The target is dTTP/UTP pyrophosphatase from Katanobacteria, and the binder is a nanobody.

Target sequence: MPVTKKIILASTSSRRQKLLNTLGLSFIVKKIAVNEKIEGAVNPQKAILKNAEKKVAAAAKGESEGLVLGADTMILLGKEAIGKPKDFAEALKTLTKLSGKTHKVITGLVVFDIFSRQLEKRVVISDVSFLKIPPQTLKDYIVKFKPYDKAGAYAIQEDALFWVKEIKGSITNILGLPLEMLVSVLQKFGLTF

Starting nanobody, the first parent, with residues in both chains numbered straight along the sequence: QVQLQESGGGLVQAGGSLRLSCAASERTDDIDVVGWFRQAPGREREFLAQITWSGGRTYYAESVKDRTTISRDNAKNTVYLEMNNLNADDTGIYFCAAKILGVRTDEDVYDYWGQGTQVTVSS

Folding the sequences together gives this model.
Amino acid sequence: MPVTKKIILASTSSRRQKLLNTLGLSFIVKKIAVNEKIEGAVNPQKAILKNAEKKVAAAAKGESEGLVLGADTMILLGKEAIGKPKDFAEALKTLTKLSGKTHKVITGLVVFDIFSRQLEKRVVISDVSFLKIPPQTLKDYIVKFKPYDKAGAYAIQEDALFWVKEIKGSITNILGLPLEMLVSVLQKFGLTF
Amino acid sequence: QVQLQESGGGLVQAGGSLRLSCAASERTDDIDVVGWFRQAPGREREFLAQITWSGGRTYYAESVKDRTTISRDNAKNTVYLEMNNLNADDTGIYFCAAKILGVRTDEDVYDYWGQGTQVTVSS
């Protein structure tokens, strides 16, 4: 079965690269500069799909062929979108809000075939329930990991794993790239696994 | 944020032609498709044609493909719609719209819309 299409990852995220590698696919990474803000985000799911699509469109520029993969991930607590904290105080406030509660990790996944212009879009949602976390534990985490570049002020693969009471849905989605859905979508483009 | 402005509408004689312009306030690397729609009085908005900024790939609604041309001028950030052999059924408001990617032509996949320009065909 041919796995011969050139694959372009429209992400510099090391987590997404590592996850994509687990599928045994050869791919290139294309560095892209897109606005990560969610414009007019009345509907968060539409906004993250649009952001992922923008990354894909930018990465496809100047290429004559290939499958371009893009993703954008956000965290929701109830209806509140949880972004990247600016500093220690905001990170602590964010983690305190998540403590003892269930939040959603929502990824917009986009796959685009440059030649055919076929476009596939998916939203993947996982629920993450945290135990009640002592405030000093949150402070220690922030000092150790400095999670200012992470939505929700945490990464599950760090010490935050010990805070997890329950996960519902895709674990790879929480890590940064929902591999189960990605495989399903790639099969529509003729890849076999 | 891209803004789209249509021009070139107005009164046209039956059998004549129209040439509409859609000026985009900017072209960004992340918006690649511009299309034209129209809305006749009392009817739903109808897809006419679309074109990509990258590569100039075109797609036309079957109902108008034999008399319609969509084109682009990347230097002017402008997309054009030409339509020949007009008749009264071509009367309506013509809208320019844009989206990021994809070949689908449903109006709900277009994210950015102009205000529209009126075209009236006299018999």

None of the binders described here was ever made or tested, and every structure and every effect on binding is a computer prediction.

### Candidate 1: positions 29, 32, 100 and 103

The mutations were Asp29 to Ser and Asp32 to Ser in CDR1, with Ile100 to Asn and Val103 to Ile in CDR3. In the parent, Asp29 formed a salt bridge with the target's Lys61, and Asp32 formed one with its Arg117. Ile100 lay against Lys50, Glu53 and Lys54 on a target helix, and Val103 rested on Arg117.

Binding of this binder to the target, given these four mutations, was predicted to drop sharply, so the parent was kept. The model could not place the new side chains reliably. A likely factor is that serine has no charge to offer Lys61 or Arg117.

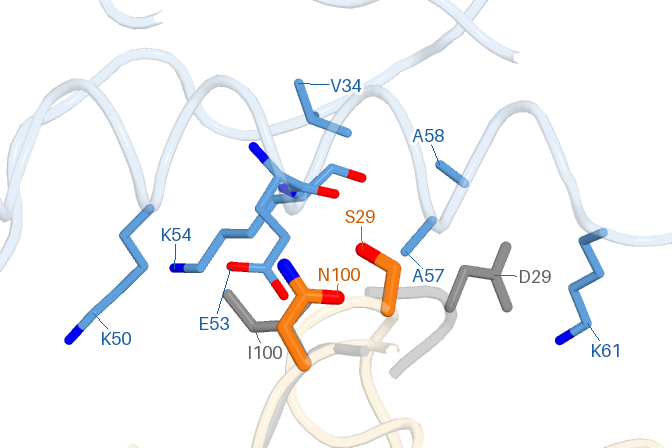
Asp29 to Ser and Ile100 to Asn laid onto the earlier design's pose, with the old side chains gray, the new ones orange and target residues including Lys50, Glu53, Lys54 and Lys61 blue. Here and below, any dashes link polar atoms that lie close in one sampled model; only those that persist from model to model count as bonds in the text.

### Candidate 2: positions 33, 54, 100 and 112

This candidate combined Val33 to Ala in CDR1, Ser54 to Phe in CDR2, and Ile100 to Val and Tyr112 to Arg in CDR3. Val33 and Ser54 made only slight contact with the target's Arg117, and Tyr112 only grazed Lys50 and Lys54. Ile100 was the main contact of the four, lying against Lys50, Glu53 and Lys54.

When these mutations were introduced into the parent, predicted binding to the target was greatly weakened, and the parent did not change. No dependable set of new contacts emerged. Arg112 may have contributed, since it brought a positive charge toward two lysines.

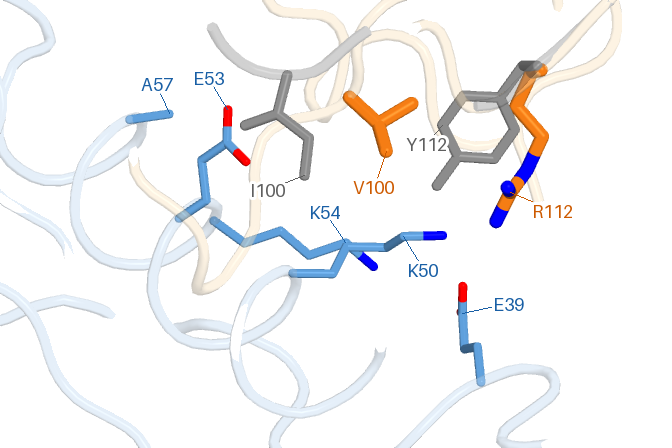
Ile100 to Val and Tyr112 to Arg laid onto the earlier design's pose, near the target's Lys50, Glu53 and Lys54.

### Candidate 3: positions 29 and 100

Only two mutations were made here: Asp29 to Ser and Ile100 to Glu. Asp29 still had its salt bridge with the target's Lys61, and Ile100 still covered part of Lys50, Glu53 and Lys54.

The pair, compared with the parent, was predicted to reduce affinity for the target by a wide margin, and the parent stayed in place. The binding pose was too uncertain to assign new contacts. Losing the negative charge opposite Lys61 probably hurt. The effect of Glu100 is harder to judge, because its neighbors include both lysines and a glutamate.

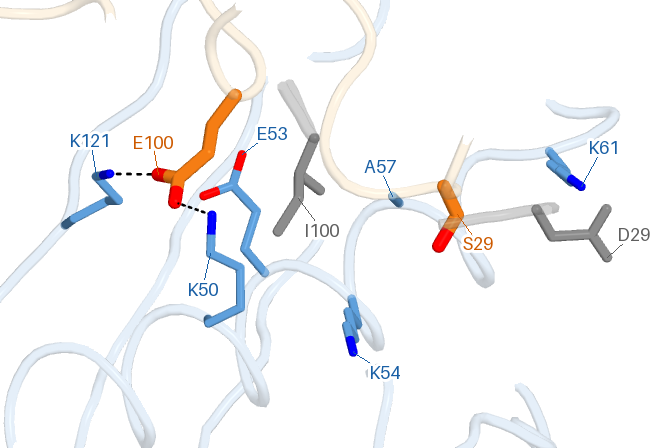
Asp29 to Ser and Ile100 to Glu, with the target's Lys50, Glu53, Lys54 and Lys61.

### Candidate 4: positions 30, 57, 101 and 111

The mutations were Asp30 to Glu, Arg57 to Glu, Leu101 to Ala and Asp111 to Ser. Asp30 formed a salt bridge with the target's Lys54, and Asp111 formed one with Lys50. The side chain of Arg57, in CDR2, hydrogen-bonded to the backbone of Phe115 and lay along Arg117. Leu101 sat among Glu53, Val56, Ala57, Phe112 and Leu119, and its own backbone hydrogen-bonded to Glu53.

What happened to predicted binding with these four mutations was that it went down steeply, and the parent carried on unaltered. The modelled complex gave no firm view of the replacements. One plausible reason is that alanine at 101 was too small to cover the nonpolar patch that leucine had covered.

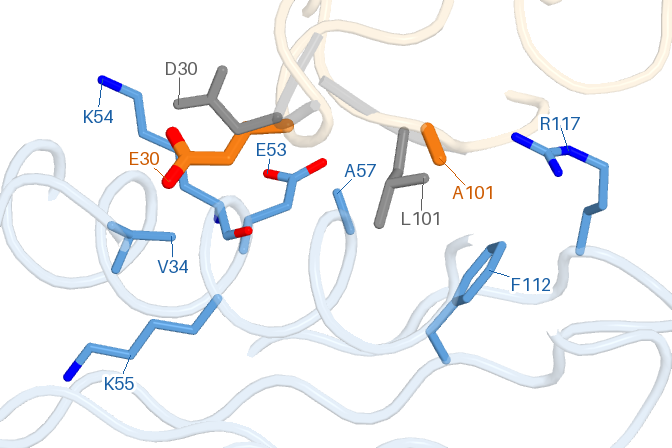
Asp30 to Glu and Leu101 to Ala laid onto the earlier design's pose, with target residues including Lys54, Ala57 and Phe112.

### Candidate 5: positions 54, 100, 101 and 102

Here Ser54 became Tyr, Ile100 became His, Leu101 became Met and Gly102 became Lys. Ser54 had slight contact with the target's Arg117, and Gly102 touched Arg117 and Leu119 just as lightly. Ile100 and Leu101 were the substantial contacts, the first on Lys50, Glu53 and Lys54, the second in the nonpolar patch around Val56, Ala57, Phe112 and Leu119.

On the prediction, I'd call this set a clear loser for binding the target, and the parent remained the reference. Its contacts could not be read with any assurance. Lys102 may have been unwelcome, as it put a positive charge close to Arg117.

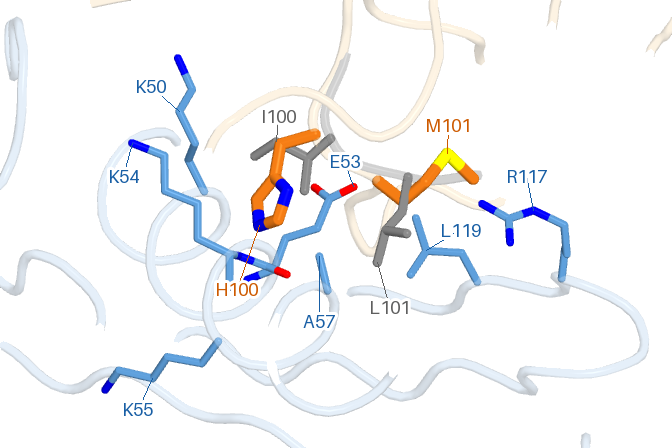
Ile100 to His and Leu101 to Met laid onto the earlier design's pose, with target residues including Lys50, Glu53, Ala57 and Leu119.

### Candidate 6: positions 54, 57, 101 and 112

This candidate carried Ser54 to Gly, Arg57 to Lys, Leu101 to Ile and Tyr112 to Arg. Ser54 and Tyr112 were minor contacts, near the target's Arg117 and its Lys50 and Lys54 respectively. Arg57 held the backbone of Phe115 and lay on Arg117, while Leu101 filled the patch formed by Val56, Ala57, Phe112 and Leu119.

On this prediction, the four mutations would make binding much weaker, so none was carried forward. The new arrangement was not resolved well enough to describe. Two of the mutations were mild, since lysine keeps the charge of arginine and isoleucine is as nonpolar as leucine. Arg112, again facing two lysines, is a more likely contributor.

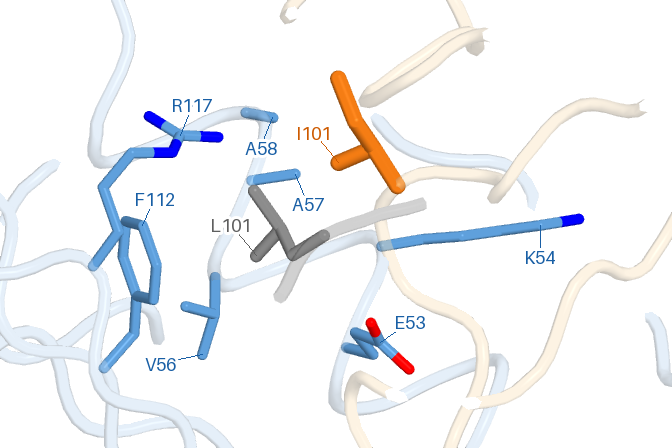
Leu101 to Ile laid onto the earlier design's pose, with target residues including Glu53, Val56, Ala57 and Phe112.

### Candidate 7: positions 33 and 101

Val33 was changed to Gln, and Leu101 to Phe. Val33 made slight contact with the target's Arg117. Leu101 was central, with Val56, Ala57, Phe112 and Leu119 around its side chain and its backbone hydrogen-bonded to Glu53.

Binding of this binder to the target, given the two mutations, was predicted to fall a long way, and the parent was retained. The model settled on no clear replacement contacts. Phenylalanine is nonpolar like leucine but bulkier, so poor fit at 101 is a reasonable guess, though Gln33 may share the blame.

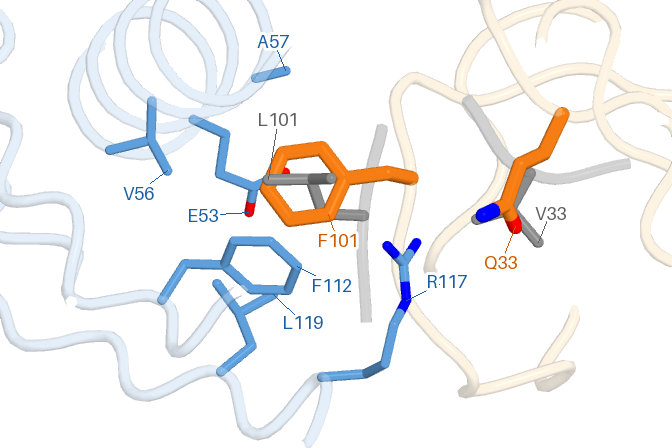
Val33 to Gln and Leu101 to Phe, with target residues including Glu53, Ala57, Phe112 and Arg117.

### Candidate 8: positions 32, 57, 101 and 111

The mutations were Asp32 to Leu, Arg57 to Asn, Leu101 to Lys and Asp111 to Glu. Asp32 and Asp111 formed salt bridges with the target's Arg117 and Lys50. Arg57 bonded to the backbone of Phe115, and Leu101 occupied the nonpolar patch.

When the four were introduced into the parent, predicted binding to the target was severely weakened, and the parent held its place. Nothing reliable could be said about where the new side chains went. Lysine's charge probably suited the surroundings of Val56, Ala57, Phe112 and Leu119 poorly.

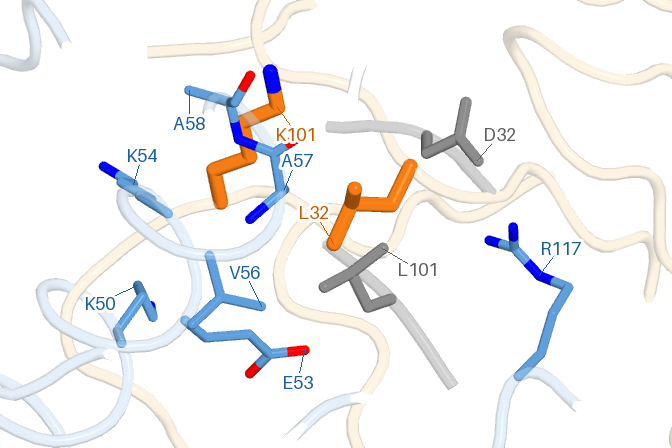
Asp32 to Leu and Leu101 to Lys laid onto the earlier design's pose, with target residues including Glu53, Ala57 and Arg117.

### Candidate 9: positions 30, 57, 101 and 111

Asp30 became Val, Arg57 became Gly, Leu101 became Lys and Asp111 became Tyr. The old residues had supplied the salt bridge to the target's Lys54, the grip on Phe115 and Arg117, the nonpolar contact around Ala57 and Phe112, and the salt bridge to Lys50.

These mutations, compared with the parent, were predicted to reduce affinity for the target strongly, leaving the parent unchanged. The predicted pose was again too doubtful to interpret. Lys101 had the same likely mismatch as before, but three other contacts were altered too, so the result says little about Val30 alone.

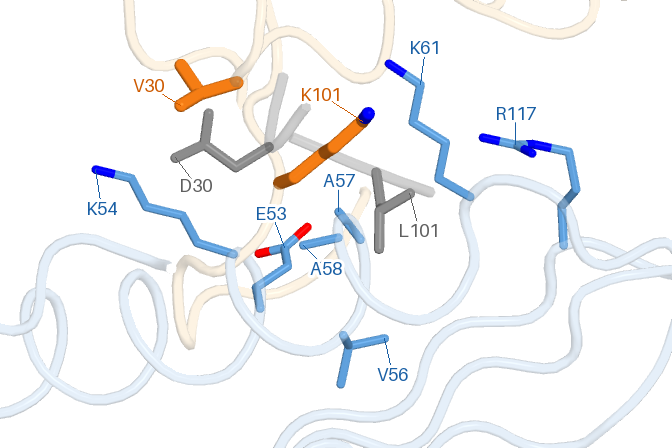
Asp30 to Val and Leu101 to Lys laid onto the earlier design's pose, with target residues including Lys54, Ala57, Lys61 and Arg117.

### Candidate 10: positions 32 and 53

Asp32 was changed to Ala and Trp53, in CDR2, to Val. Asp32 formed the salt bridge with the target's Arg117, whereas Trp53 had no steady contact with the target.

What happened to predicted binding with this pair was that it went far down, and the parent was left as it was. No new contact could be assigned. Alanine cannot replace the charge that faced Arg117, which may explain part of the loss. The contacts do not show what Trp53 contributed.

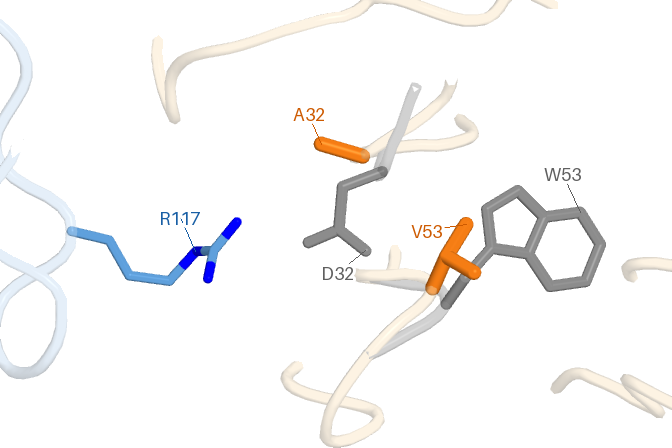
Asp32 to Ala and Trp53 to Val laid onto the earlier design's pose, near the target's Arg117.

### Candidate 11: positions 30 and 100

Asp30 became Ile and Ile100 became Val. Asp30 lay on the target's Lys54 and formed a salt bridge with it. Ile100 lay against Lys50, Glu53 and Lys54.

On the prediction, I'd call this pair a winner for binding the target, and it became the new parent. Ile30 still lay on Lys54, without the salt bridge, and Val100 kept all three of its predecessor's neighbors. The pose also shifted. The backbone of Thr28 gained a hydrogen bond to Lys61, Asp29 gained a backbone-to-backbone one with Ala58, and Ser54 moved against Ala60. In exchange, Arg57 and Val103 lost their packing on Arg117, and Leu101 lost its backbone bond to Glu53. Nonpolar contact at 30 may have compensated for the lost charge pair, but the two mutations were not separated.

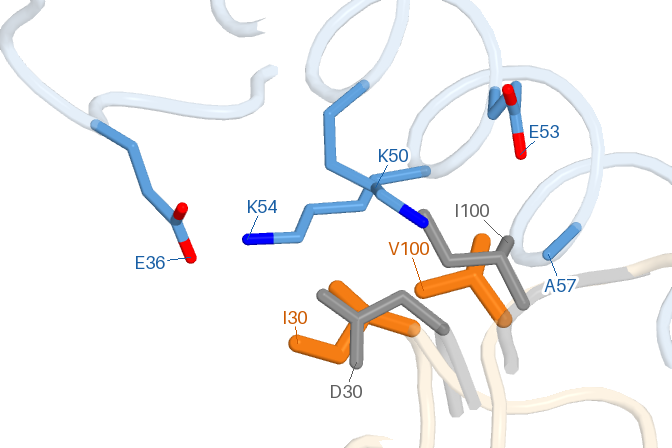
Asp30 to Ile and Ile100 to Val, with target residues including Lys50, Glu53, Lys54 and Ala57.

### Candidate 12: positions 29, 100, 101 and 104

Starting from the new parent, this candidate combined Asp29 to Glu, Val100 to Met, Leu101 to Ile and Arg104 to Asp. Asp29 now shared a backbone hydrogen bond with the target's Ala58. Val100 lay on Lys50, Glu53 and Lys54, Leu101 filled the nonpolar patch, and Arg104 had no steady contact.

On this prediction, the four mutations would make binding stronger, and together they became the parent. Glu29 lay against Lys61, Met100 exchanged Lys50 for Ile38 while keeping Glu53 and Lys54, and Ile101 kept every neighbor leucine had. Asp104 still touched nothing steadily. With another shift in pose, Ile30 reached Ala57 and Ala58 and Arg57 returned to Arg117, while the backbone bonds from Thr28 to Lys61 and from Ser54 to Arg117 were lost, as was Ser54's contact with Ala60. Wider nonpolar contact is a plausible reason, though no single mutation can be credited.

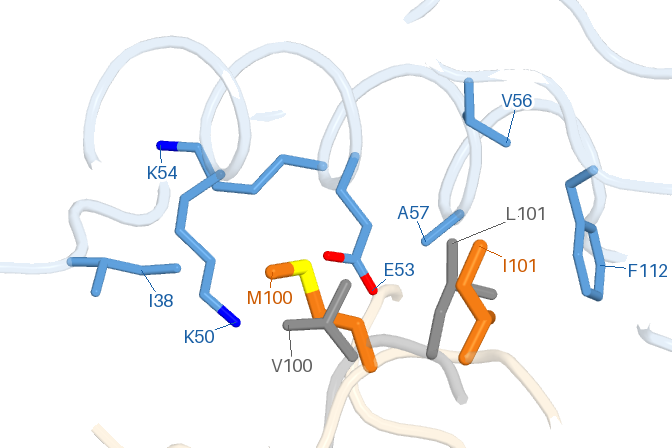
Val100 to Met and Leu101 to Ile, with target residues including Ile38, Glu53, Lys54, Ala57 and Phe112.

### Candidate 13: positions 29, 30, 32 and 101

The mutations were Glu29 to Phe, Ile30 to Thr, Asp32 to Asn and Ile101 to Val. Glu29 lay on the target's Lys61, and Ile30 was surrounded by Val34, Glu36, Lys54, Ala57 and Ala58. Asp32 held its salt bridge with Arg117, and Ile101 filled the nonpolar patch.

Binding of this binder to the target, given these mutations, was predicted to drop heavily, and the parent was not replaced. The new contacts could not be established. Asparagine resembles aspartate in size but lacks its charge, so the loss of the Arg117 salt bridge is a likely part of the cause.

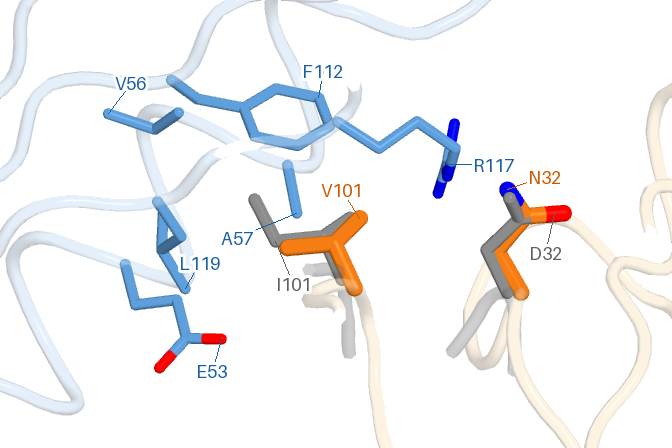
Asp32 to Asn and Ile101 to Val laid onto the earlier design's pose, with target residues including Ala57, Phe112 and Arg117.

### Candidate 14: positions 29 and 30

Glu29 was changed to Tyr and Ile30 to Phe. Glu29 lay against the target's Lys61, and Ile30 against Val34, Glu36, Lys54, Ala57 and Ala58.

When both were introduced into the parent, predicted binding to the target was markedly weakened, and the parent stood. The model offered no convincing placement for either ring. Two larger aromatic side chains may simply have been too bulky here, and tyrosine also gave up the negative charge near Lys61.

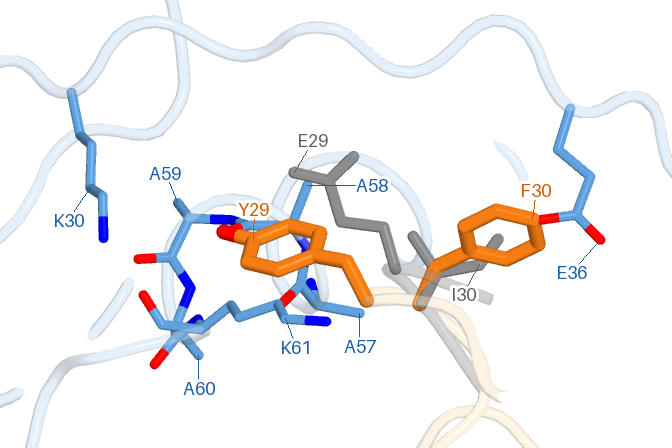
Glu29 to Tyr and Ile30 to Phe laid onto the earlier design's pose, with target residues including Glu36, Ala57, Ala58 and Lys61.

### Candidate 15: positions 33 and 101

Val33 became Lys and Ile101 became Val. Val33 had slight contact with the target's Arg117, while Ile101 lay on Glu53, Val56, Ala57, Phe112 and Leu119.

The pair, compared with the parent, was predicted to reduce affinity for the target greatly, and neither mutation was kept. Their contacts remained unresolved. Lys33 placed a positive charge near Arg117, so repulsion is a likely contributor, and valine's smaller side chain may have added to the loss.

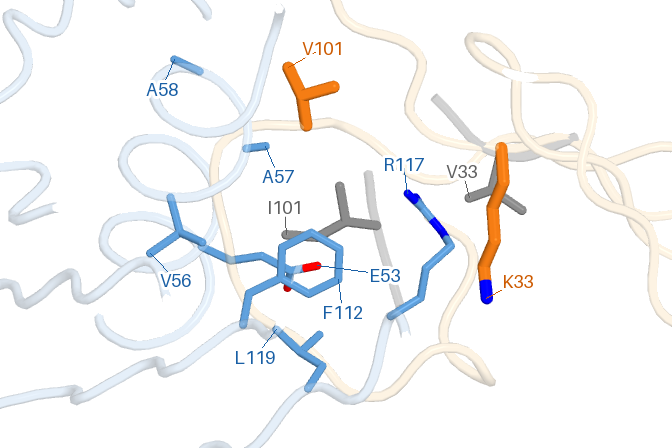
Val33 to Lys and Ile101 to Val laid onto the earlier design's pose, with target residues including Val56, Ala57, Phe112 and Arg117.

### Candidate 16: positions 28, 32, 100 and 101

This candidate held Thr28 to Leu, Asp32 to Ser, Met100 to Gly and Ile101 to Leu. Thr28 lay on the target's Glu36, Asp32 formed the salt bridge with Arg117, Met100 covered Ile38, Glu53 and Lys54, and Ile101 sat in the nonpolar patch.

What happened to predicted binding with these four was that it went down by a large amount, and the parent was untouched. The interface could not be modelled with confidence. Leucine had already served at 101 in earlier parents, so suspicion falls more naturally on the lost charge at 32 and the missing side chain at 100.

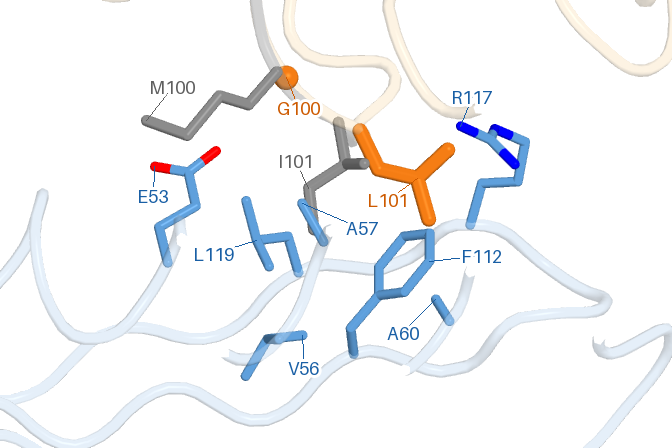
Met100 to Gly and Ile101 to Leu laid onto the earlier design's pose, with target residues including Glu53, Ala57, Phe112 and Leu119.

### Candidate 17: positions 32, 52, 100 and 103

Asp32 became Trp, Thr52 became Ala, Met100 became Gln and Val103 became Asp. Three of these positions met the target's Arg117: Asp32 through a salt bridge, Thr52 by packing, and Val103 by packing and a backbone-to-backbone hydrogen bond. Met100 lay on Ile38, Glu53 and Lys54.

On the prediction, I'd call this set a decided loser for binding the target, and the parent was kept. No trustworthy new contacts appeared. Asp103 did bring a negative charge near Arg117, but it evidently did not make up for the other changes. Bulky, uncharged Trp32 may have been the harder one to accommodate.

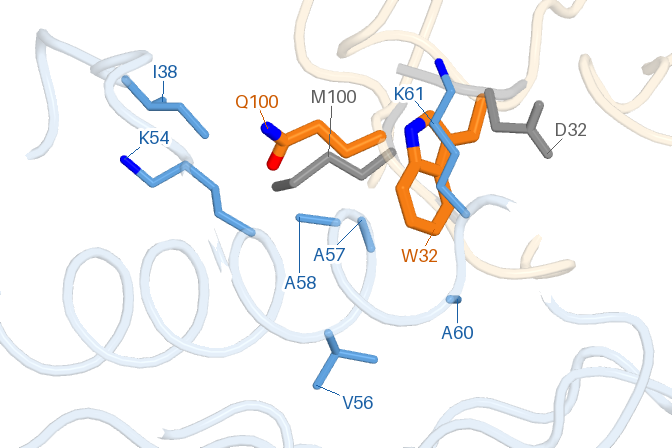
Asp32 to Trp and Met100 to Gln laid onto the earlier design's pose, with target residues including Ile38, Lys54 and Ala57.

### Candidate 18: positions 30, 33, 103 and 111

The mutations were Ile30 to Ser, Val33 to Thr, Val103 to Leu and Asp111 to Thr. Ile30 had its broad contact with the target's Val34, Glu36, Lys54, Ala57 and Ala58, and Val33 a slight one with Arg117. Val103 packed on Arg117 and bonded to it through the backbone, and Asp111 formed the salt bridge with Lys50.

On this prediction, the four mutations would make binding far weaker, and the parent was unchanged. The replacements had no clearly defined positions. Serine is small and polar where isoleucine had given nonpolar cover, and threonine cannot supply the charge that faced Lys50, so both may have counted.

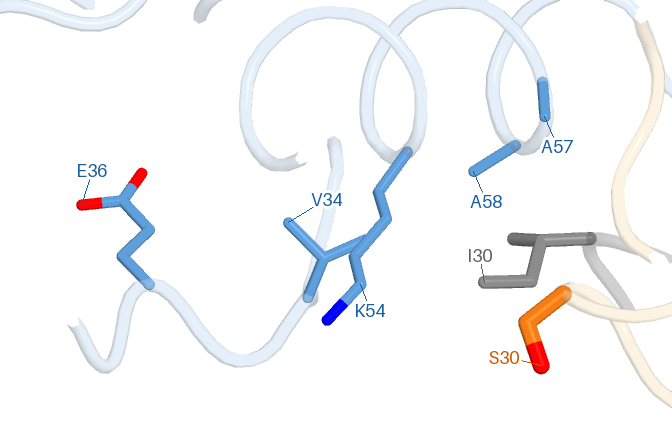
Ile30 to Ser, with the target's Val34, Glu36, Lys54, Ala57 and Ala58.

### The best design

The best design overall was Candidate 12. It differed from the starting nanobody by Asp29 to Glu, Asp30 to Ile, Ile100 to Met, Leu101 to Ile and Arg104 to Asp. It was predicted to bind far better than the start, with moderate confidence in its modelled interface.

Final sequence: QVQLQESGGGLVQAGGSLRLSCAASERTEIIDVVGWFRQAPGREREFLAQITWSGGRTYYAESVKDRTTISRDNAKNTVYLEMNNLNADDTGIYFCAAKMIGVDTDEDVYDYWGQGTQVTVSS

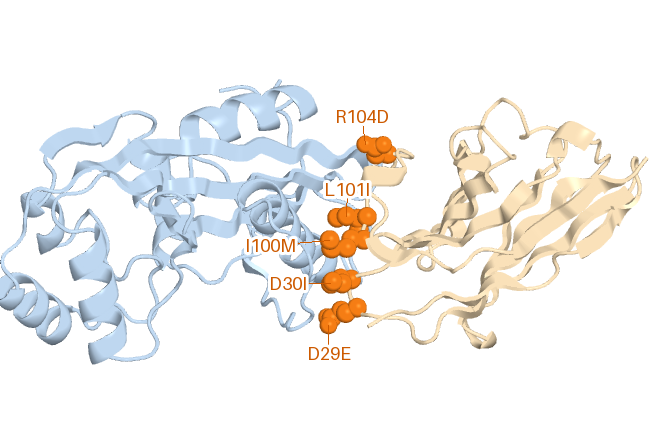
The whole final complex, with the target pale blue, the binder pale orange and the side chains that differ from the start shown as orange spheres.

### What this target wants from a binder

The predictions favored a binder that joined nonpolar contact to well-placed negative charge. Position 101 was the nonpolar center, facing the target's Val56, Ala57, Phe112 and Leu119. Leucine and isoleucine both served there, while alanine, valine, methionine, phenylalanine and lysine appeared only in candidates that fared much worse. Position 100 accepted isoleucine, valine or methionine, but the polar replacements and glycine all came in losing sets. At position 30, isoleucine was favored for its contact with Val34, Ala57 and Ala58.

Acidic side chains suited three places: 29 near Lys61, 32 at Arg117 and 111 at Lys50. No replacement of Asp32 or Asp111 was predicted to help, not even Glu111, which kept the charge. Arg57, Thr52 and Val103 completed the contacts around Phe115 and Arg117, and are best left alone on this evidence.

The things to avoid are losing those acids, placing polar or poorly fitting side chains at 30 and 101, and adding positive charge near Lys50, Lys54 or Arg117. Arg57 is the exception, as it already had a place beside Arg117. These lessons remain tentative: every candidate changed at least two positions, so none of the effects was isolated.